Shaping a nanobody against a Clostridium activating protein

Our target is the anaerobic ribonucleoside-triphosphate reductase activating protein from Clostridium, possibly just one domain of it. The site lies near the end of the chain, where a helical surface meets a stretch of strand.

The target sequence: MNYAQIRKLDVTNGPNIRTTLFVSGCTHNCNGCFNKDQQNFNYGTPFTKETEDEFIKLTMNPMVKGVNILGGEPMQQIKDNTLLNLLRRIKKETKKPIWMWSGYTFEQIIDNPKRLELLKEVDVFNRWKI

The starting nanobody: EVQLLESGGGLVQPGGSLRLSCAASGRTSNIDFTGWFRQAPGKGREFVATIRWSDGSTYYGDSVKGRFTISRDNSKNTAYLQMNSLRAEDTAVYYCAALAIIDDTPDGTIYRLYWGQGTQVTVSS

Folding the sequences together gives this model.
Amino acid sequence: MNYAQIRKLDVTNGPNIRTTLFVSGCTHNCNGCFNKDQQNFNYGTPFTKETEDEFIKLTMNPMVKGVNILGGEPMQQIKDNTLLNLLRRIKKETKKPIWMWSGYTFEQIIDNPKRLELLKEVDVFNRWKI
Amino acid sequence: EVQLLESGGGLVQPGGSLRLSCAASGRTSNIDFTGWFRQAPGKGREFVATIRWSDGSTYYGDSVKGRFTISRDNSKNTAYLQMNSLRAEDTAVYYCAALAIIDDTPDGTIYRLYWGQGTQVTVSS
């Protein structure tokens, strides 16, 4: 899994101050997409174990009230368990709420067992209307 | 603040039937979907069936099509799963889930997810 950006103290997405991960890769081909680089799954930086550890440290900040998973399409990060392991770790170690954005509808997610595993770990699901 | 209570699980022989209930309480007016998911020992959670609250549209997982029927009773805020022709591979913990709308705009819809505690279904001779 690659990521485009981590915002340590994000005030523009969701309520309160949140730590935000922007994953790389999207196949939705949305009309009017402004960030075509983030459509590329190889764009940005590899999300390593060291990246995961640093992300957890950022979320431990008392000012951070939650975690956002955005980027390209988070529900396409299913080739391995990198995102799933991060979500489970956030729930266990920080207990802070997880918000996820996706272009998929609920019906489109539940037919894929790996996407369903991601959805189970999410507290709030934000569906973008295309 | 929606609570989901599953009931109707139990032990049944192959070829038998069970009916599961999922009663929703709390702020139920915003529920968009109610559904059933199952988790067998050593496996991930699998989609079983869902029903849209507003229009009654139903969706089924491939492994249960033709054998299971999801329905609802809006007056009781309850969804039902009628399980027929049960097989050993249907043995699992069955979880109720609900998607409640917190915000719906032209740009997107925000859902809060709720899960029940699960009810055991065992299909064994």

Numbering runs sequentially along each chain. Every structure here is a prediction, and every effect on binding is computed from those structures, not measured.

The nanobody's CDR3 loop pairs backbone to backbone with the target between Asp123 and Lys129. Its other loops and framework cover the helical surface, including the target's Phe106, Glu107, Ile110 and Lys120. Each step modifies the current lead, the best design so far. Replacements are always in the nanobody, and the residues they touch are the target's.

We begin with glutamine in place of Gly108, which grazes Arg127 and Lys129, and methionine in place of Tyr111, which rests on Phe125 and pairs with its backbone. Computed binding hardly moves, so we keep the starting design. Gln108 hydrogen-bonds to Trp101 and Met111 preserves the tyrosine's contacts, suggesting that the ring is not essential.

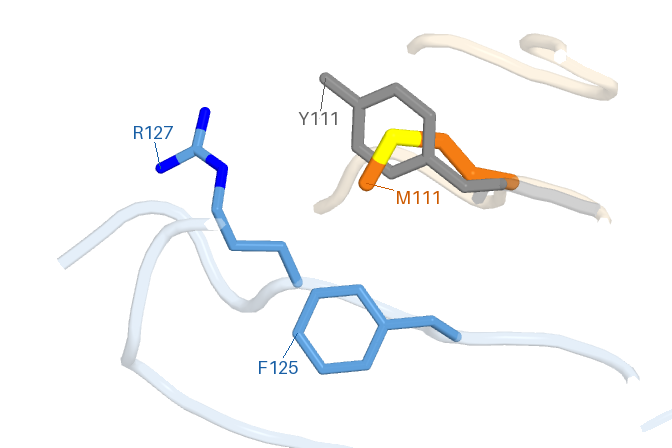
Methionine in place of Tyr111, with the old side chain gray, the new one orange and the target's Phe125 and Arg127 blue. Throughout, dashed lines are the polar contacts of just the one model drawn; a bond that most other predictions lack is treated as absent in the text.

Next comes tyrosine in place of Thr105, which makes a backbone hydrogen bond with Lys129, and aspartate in place of Arg112, which brushes Asp123 and Val124. Computed binding goes down. Tyr105 loses that bond, and Asp112 may be repelled by the like-charged Asp123.

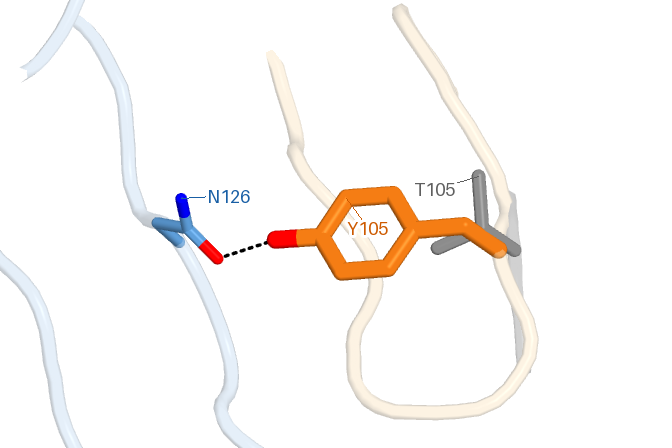
Tyrosine in place of Thr105, with the target's Asn126.

Now we put glutamate in place of Asp104, a salt-bridge partner of Lys129, and isoleucine in place of the loosely touching Arg112. Computed binding goes up, and this becomes the current lead. Ile112 settles against Val124, a hydrophobic match that may outweigh several losses: Glu104 has no steady partner, Thr105 loses its bond to Lys129, and the nanobody's Thr50 leaves Phe106.

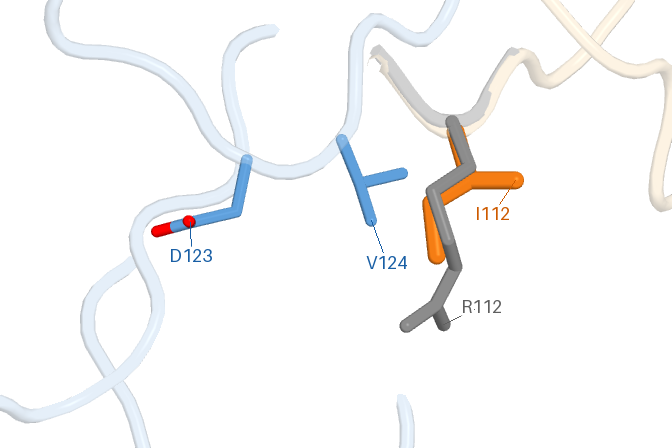
Isoleucine in place of Arg112, with the target's Asp123 and Val124.

From there we try lysine in place of Gly108, still only skimming the target, and glutamate in place of Leu113, which lies against Leu119 and Phe125 and pairs with Asp123's backbone. Computed binding falls sharply. No reliable complex emerges, perhaps because a charge now faces that hydrophobic patch.

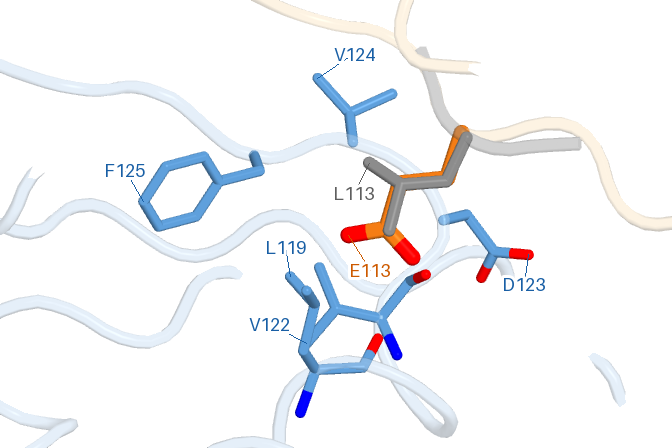
Glutamate in place of Leu113, with the target's Leu119, Asp123 and Phe125.

Consider phenylalanine in place of Ile102, which grazes Val124, with glutamate in place of Tyr111, on Phe125. Again computed binding drops steeply. The model cannot place the nanobody with confidence, so we have no contacts to explain why.

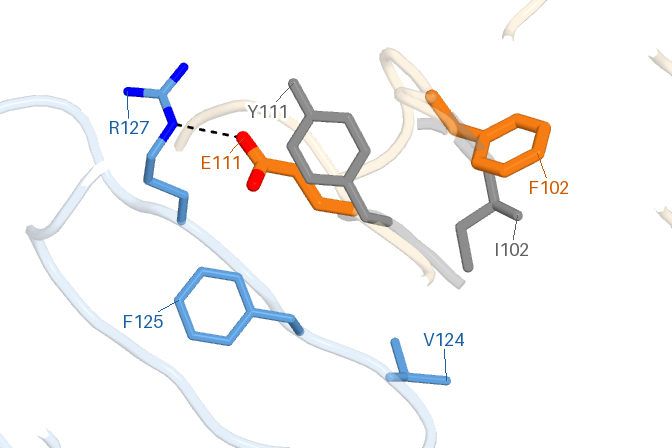
Glutamate in place of Tyr111 and phenylalanine in place of Ile102, with the target's Val124 and Phe125.

We return to methionine in place of Tyr111, on Phe125, now with lysine in place of Leu113, on Leu119 and Phe125. Computed binding goes far down, and the complex is uncertain. Methionine was tolerated earlier, so suspicion falls on the charge at 113.

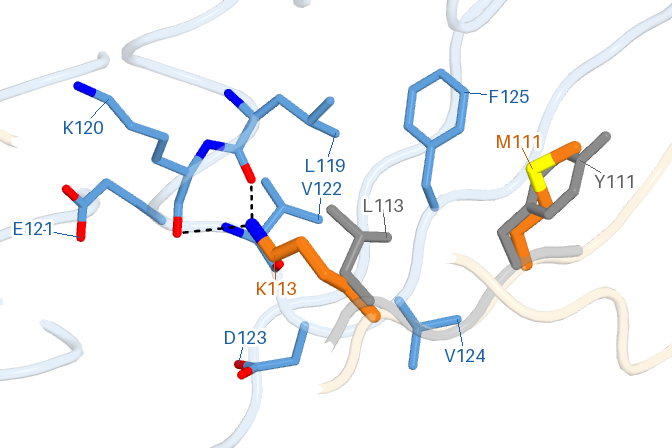
Lysine in place of Leu113 and methionine in place of Tyr111, with the target's Leu119 and Phe125.

The next step puts phenylalanine in place of Tyr59, which touches and hydrogen-bonds to the target's Asp111, and asparagine in place of Tyr111, on Phe125. The result is a large fall in computed binding. Without a dependable structure, either replacement could be responsible.

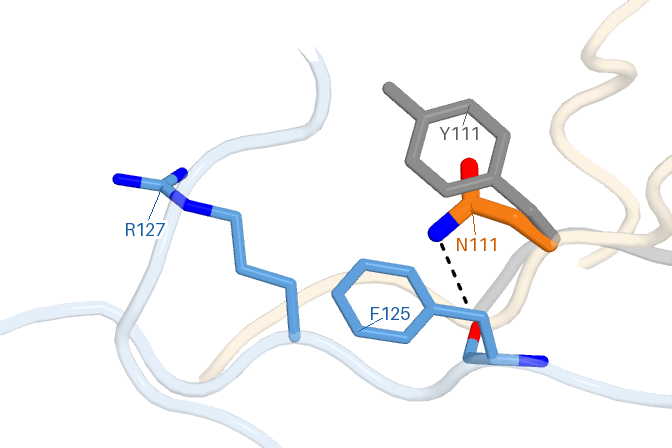
Asparagine in place of Tyr111, with the target's Phe125 and Arg127.

What about phenylalanine in place of both Tyr59 and Tyr111, the partners of the target's Asp111 and Phe125? Computed binding goes down a long way. Phe111 keeps its contacts and adds Arg127, but Phe59, lacking a hydroxyl, scarcely reaches Asp111. That lost bond may matter, though the nanobody's Leu113 also gives up its pairing with Asp123 while gaining Phe106.

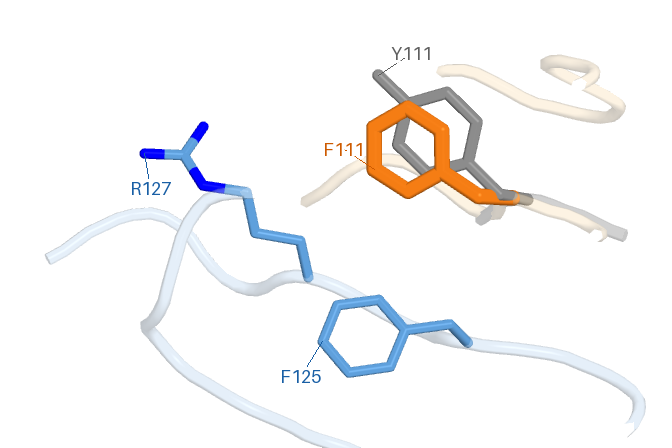
Phenylalanine in place of Tyr111, with the target's Phe125 and Arg127.

Then we try serine in place of Leu99, which leans on Phe106, and histidine in place of Leu113, on Leu119 and Phe125. Computed binding plunges, with no trustworthy complex. Both replacements bring polar groups to hydrophobic surfaces, a plausible cause.

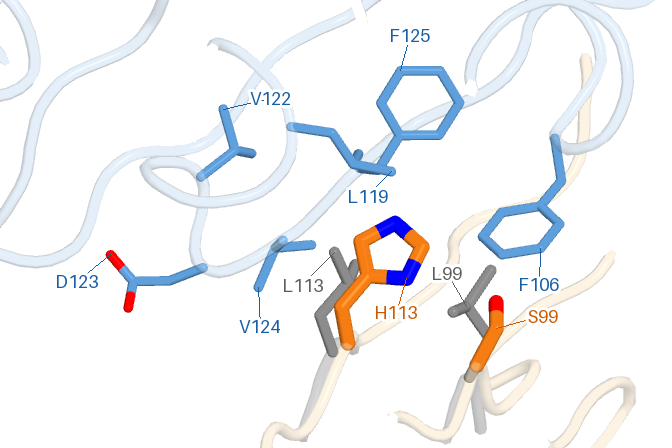
Histidine in place of Leu113 and serine in place of Leu99, with the target's Phe106, Leu119 and Phe125.

Take leucine in place of Phe33, which covers Phe106 and Glu107, with phenylalanine in place of Leu113, on Leu119 and Phe125. Here computed binding is much lower. Leu33 retains only Phe106, while Phe113 touches Phe106 and Leu119 but loses Phe125 and the Asp123 pairing. Hydrophobic character alone may not suffice at 113.

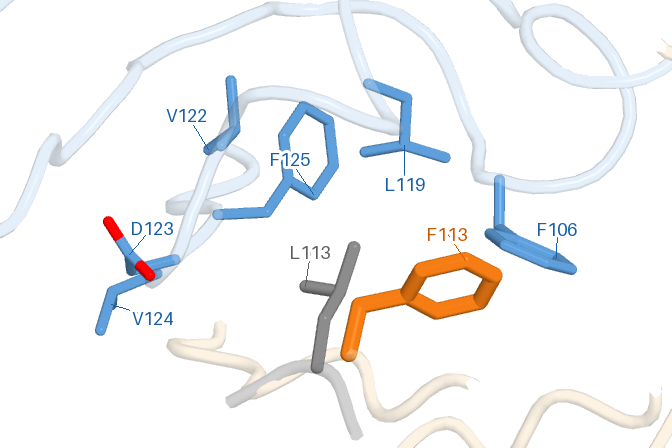
Phenylalanine in place of Leu113, with the target's Phe106, Leu119 and Phe125.

Now comes valine in place of Pro106, which brushes Lys129, and leucine in place of Tyr111, on Phe125. Computed binding goes down heavily, and the nanobody has no settled placement. Losing proline could loosen the loop, but that is conjecture.

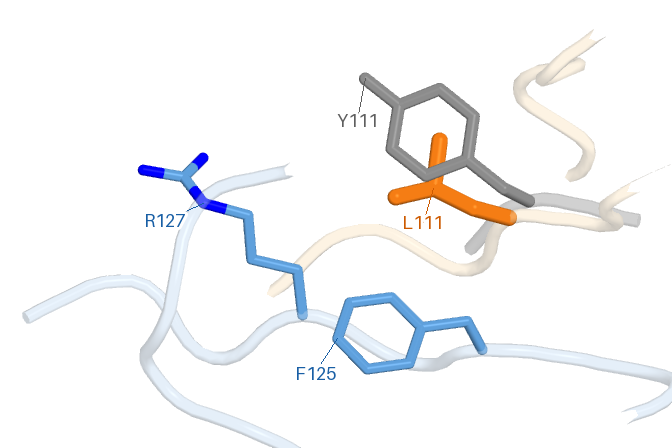
Leucine in place of Tyr111, with the target's Phe125 and Arg127.

We next put lysine in place of Phe33, on Phe106 and Glu107, and leucine in place of Gly108, which skims Arg127, Trp128 and Lys129. Computed binding rises, and both replacements enter the current lead. Lys33 forms a salt bridge with Glu107, and Leu108 lies across Asn126, Arg127 and Trp128. The nanobody's Glu104 and Thr105 also engage Lys129. Charge pairing and added packing probably both help.

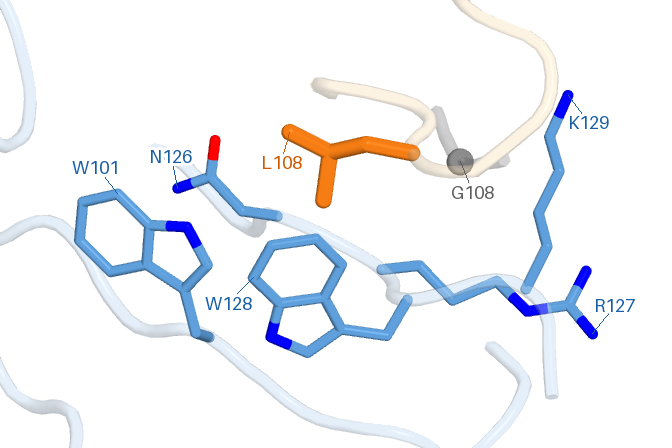
Leucine in place of Gly108, with the target's Asn126, Arg127 and Trp128.

On that design we test arginine in place of Lys33, the partner of Glu107, and valine in place of Tyr111, on Phe125. Down goes computed binding, by a wide margin. Yet Arg33 keeps the salt bridge and adds Phe106, and Val111 keeps the tyrosine's contacts, leaving the fall unexplained.

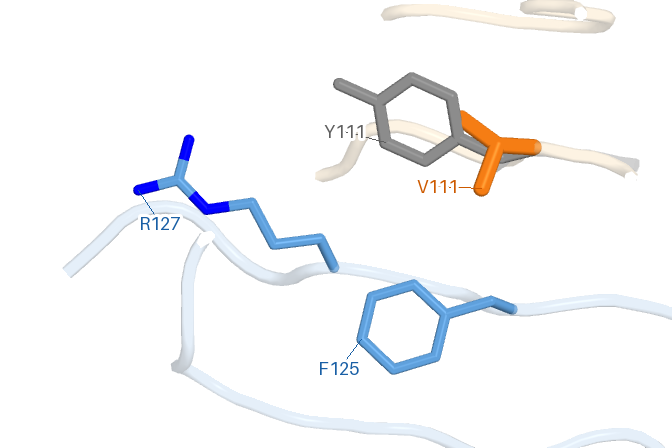
Valine in place of Tyr111, with the target's Phe125 and Arg127.

Another step brings arginine in place of the nanobody's Ile110, which touches Asn126, and threonine in place of Tyr111, on Phe125. Computed binding goes up, and we carry both forward. Arg110 stretches over Trp99, Val124 and Asn126, hydrogen-bonding to the asparagine. Thr111 keeps the backbone pairing and trades packing for an extra hydrogen bond to Phe125's backbone. Together they plausibly fasten the loop to the strand.

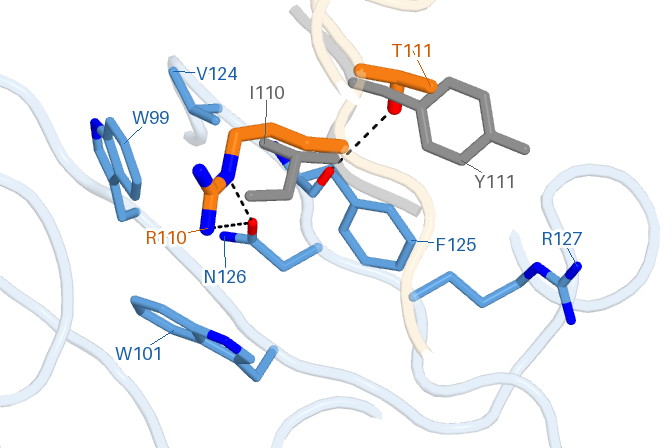
Arginine in place of Ile110 and threonine in place of Tyr111, with the target's Trp99, Val124, Phe125 and Asn126.

We follow with isoleucine in place of Leu99, on Phe106, and glutamine in place of Thr111, bonded to Phe125's backbone. Computed binding declines. Ile99 still meets Phe106, but Gln111 keeps only the backbone pairing, so the missing extra bond may be the cost.

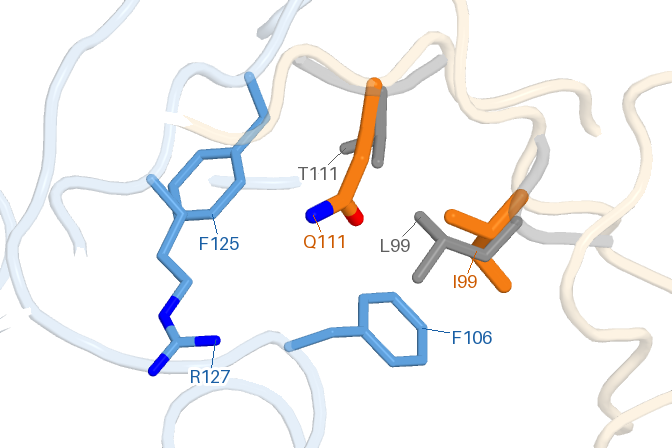
Glutamine in place of Thr111 and isoleucine in place of Leu99, with the target's Phe106 and Phe125.

Next is valine in place of Lys33, paired with Glu107, and histidine in place of Arg110, which spans Trp99, Val124 and Asn126. We see computed binding go far down. Val33 touches only Phe106, although the nanobody's Arg52 takes over the bridge to Glu107. His110 holds Asn126 alone, apparently too short to cover the rest.

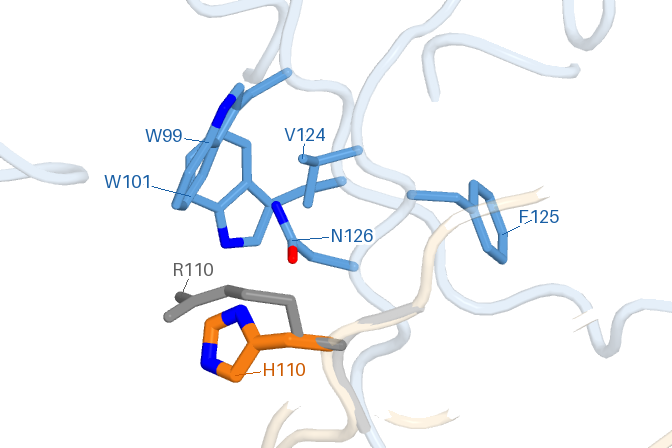
Histidine in place of Arg110, with the target's Trp99, Val124 and Asn126.

Suppose we put glycine in place of Leu108, which covers Asn126 through Trp128, and tyrosine in place of Thr111, bonded to Phe125. With these original residues restored, computed binding goes down. Gly108 makes only glancing contact, Tyr111 swaps the extra bond for packing, and the salt bridge and Thr105 bond to Lys129 disappear. The nanobody's Leu113 regains Asp123 but leaves Phe106. The loop's hold around Lys129 seems to suffer.

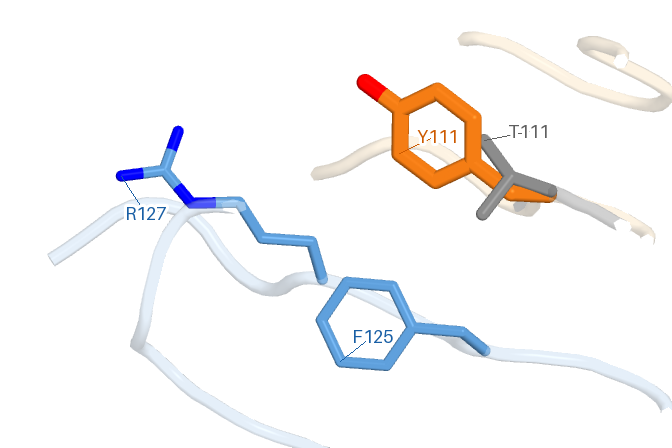
Tyrosine in place of Thr111, with the target's Phe125 and Arg127.

Now take lysine in place of Tyr59, which touches Glu107 and hydrogen-bonds to the target's Asp111, and aspartate in place of Pro106, which grazes Lys129. Computed binding is essentially unchanged, and the current lead stays. Lys59 still touches Glu107 and forms a salt bridge with Asp111, apparently a fair exchange, while Asp106 remains peripheral.

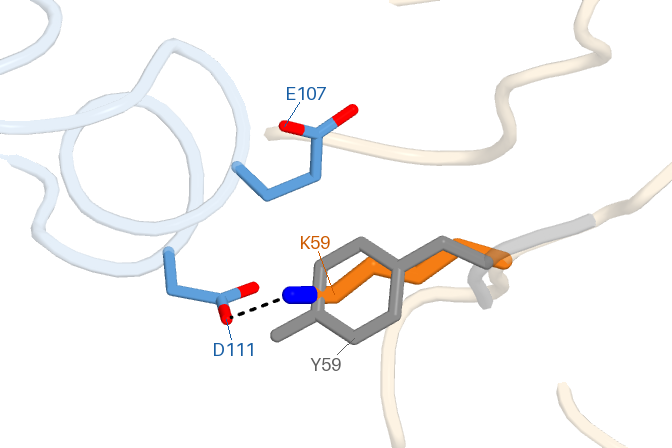
Lysine in place of Tyr59, with the target's Glu107 and Asp111.

The best design overall carries Lys33, Glu104, Leu108, Arg110, Thr111 and Ile112. Its computed binding is far above the start, and its interface is predicted with confidence.

Its sequence: EVQLLESGGGLVQPGGSLRLSCAASGRTSNIDKTGWFRQAPGKGREFVATIRWSDGSTYYGDSVKGRFTISRDNSKNTAYLQMNSLRAEDTAVYYCAALAIIDETPDLTRTILYWGQGTQVTVSS

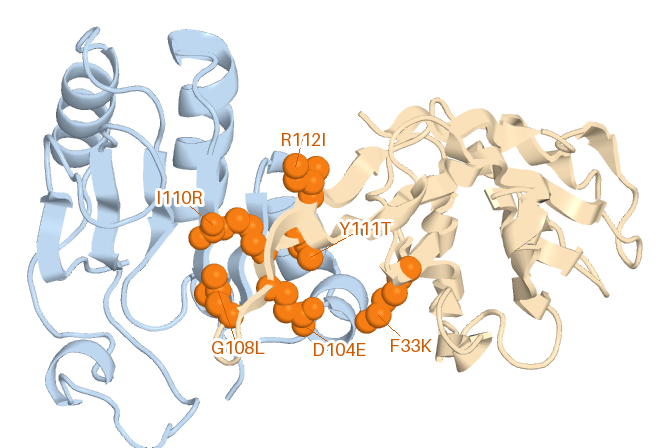
The final complex, with the target pale blue, the nanobody pale orange and the changed side chains as orange spheres.

So what does this target want? Replacements came in pairs, so individual credit remains an inference. The predictions favor a CDR3 whose backbone pairs with the target's Phe125, Arg127 and Lys129. Along that loop they favor leucine at 108 over Trp128, a long arginine at 110 reaching Trp99 and Asn126, a small hydrogen-bonding threonine at 111, and hydrophobic isoleucine at 112 against Val124.

On the helical side, they favor leucines at nanobody positions 99 and 113 against Phe106 and Leu119, lysine at 33 facing Glu107, and tyrosine or lysine at 59 bonding to the target's Asp111. The framework's Phe37 and Phe47 cover the target's Ile110. They argue against charged or aromatic residues at 113, a shorter side chain at 110, and losing the polar group at 59.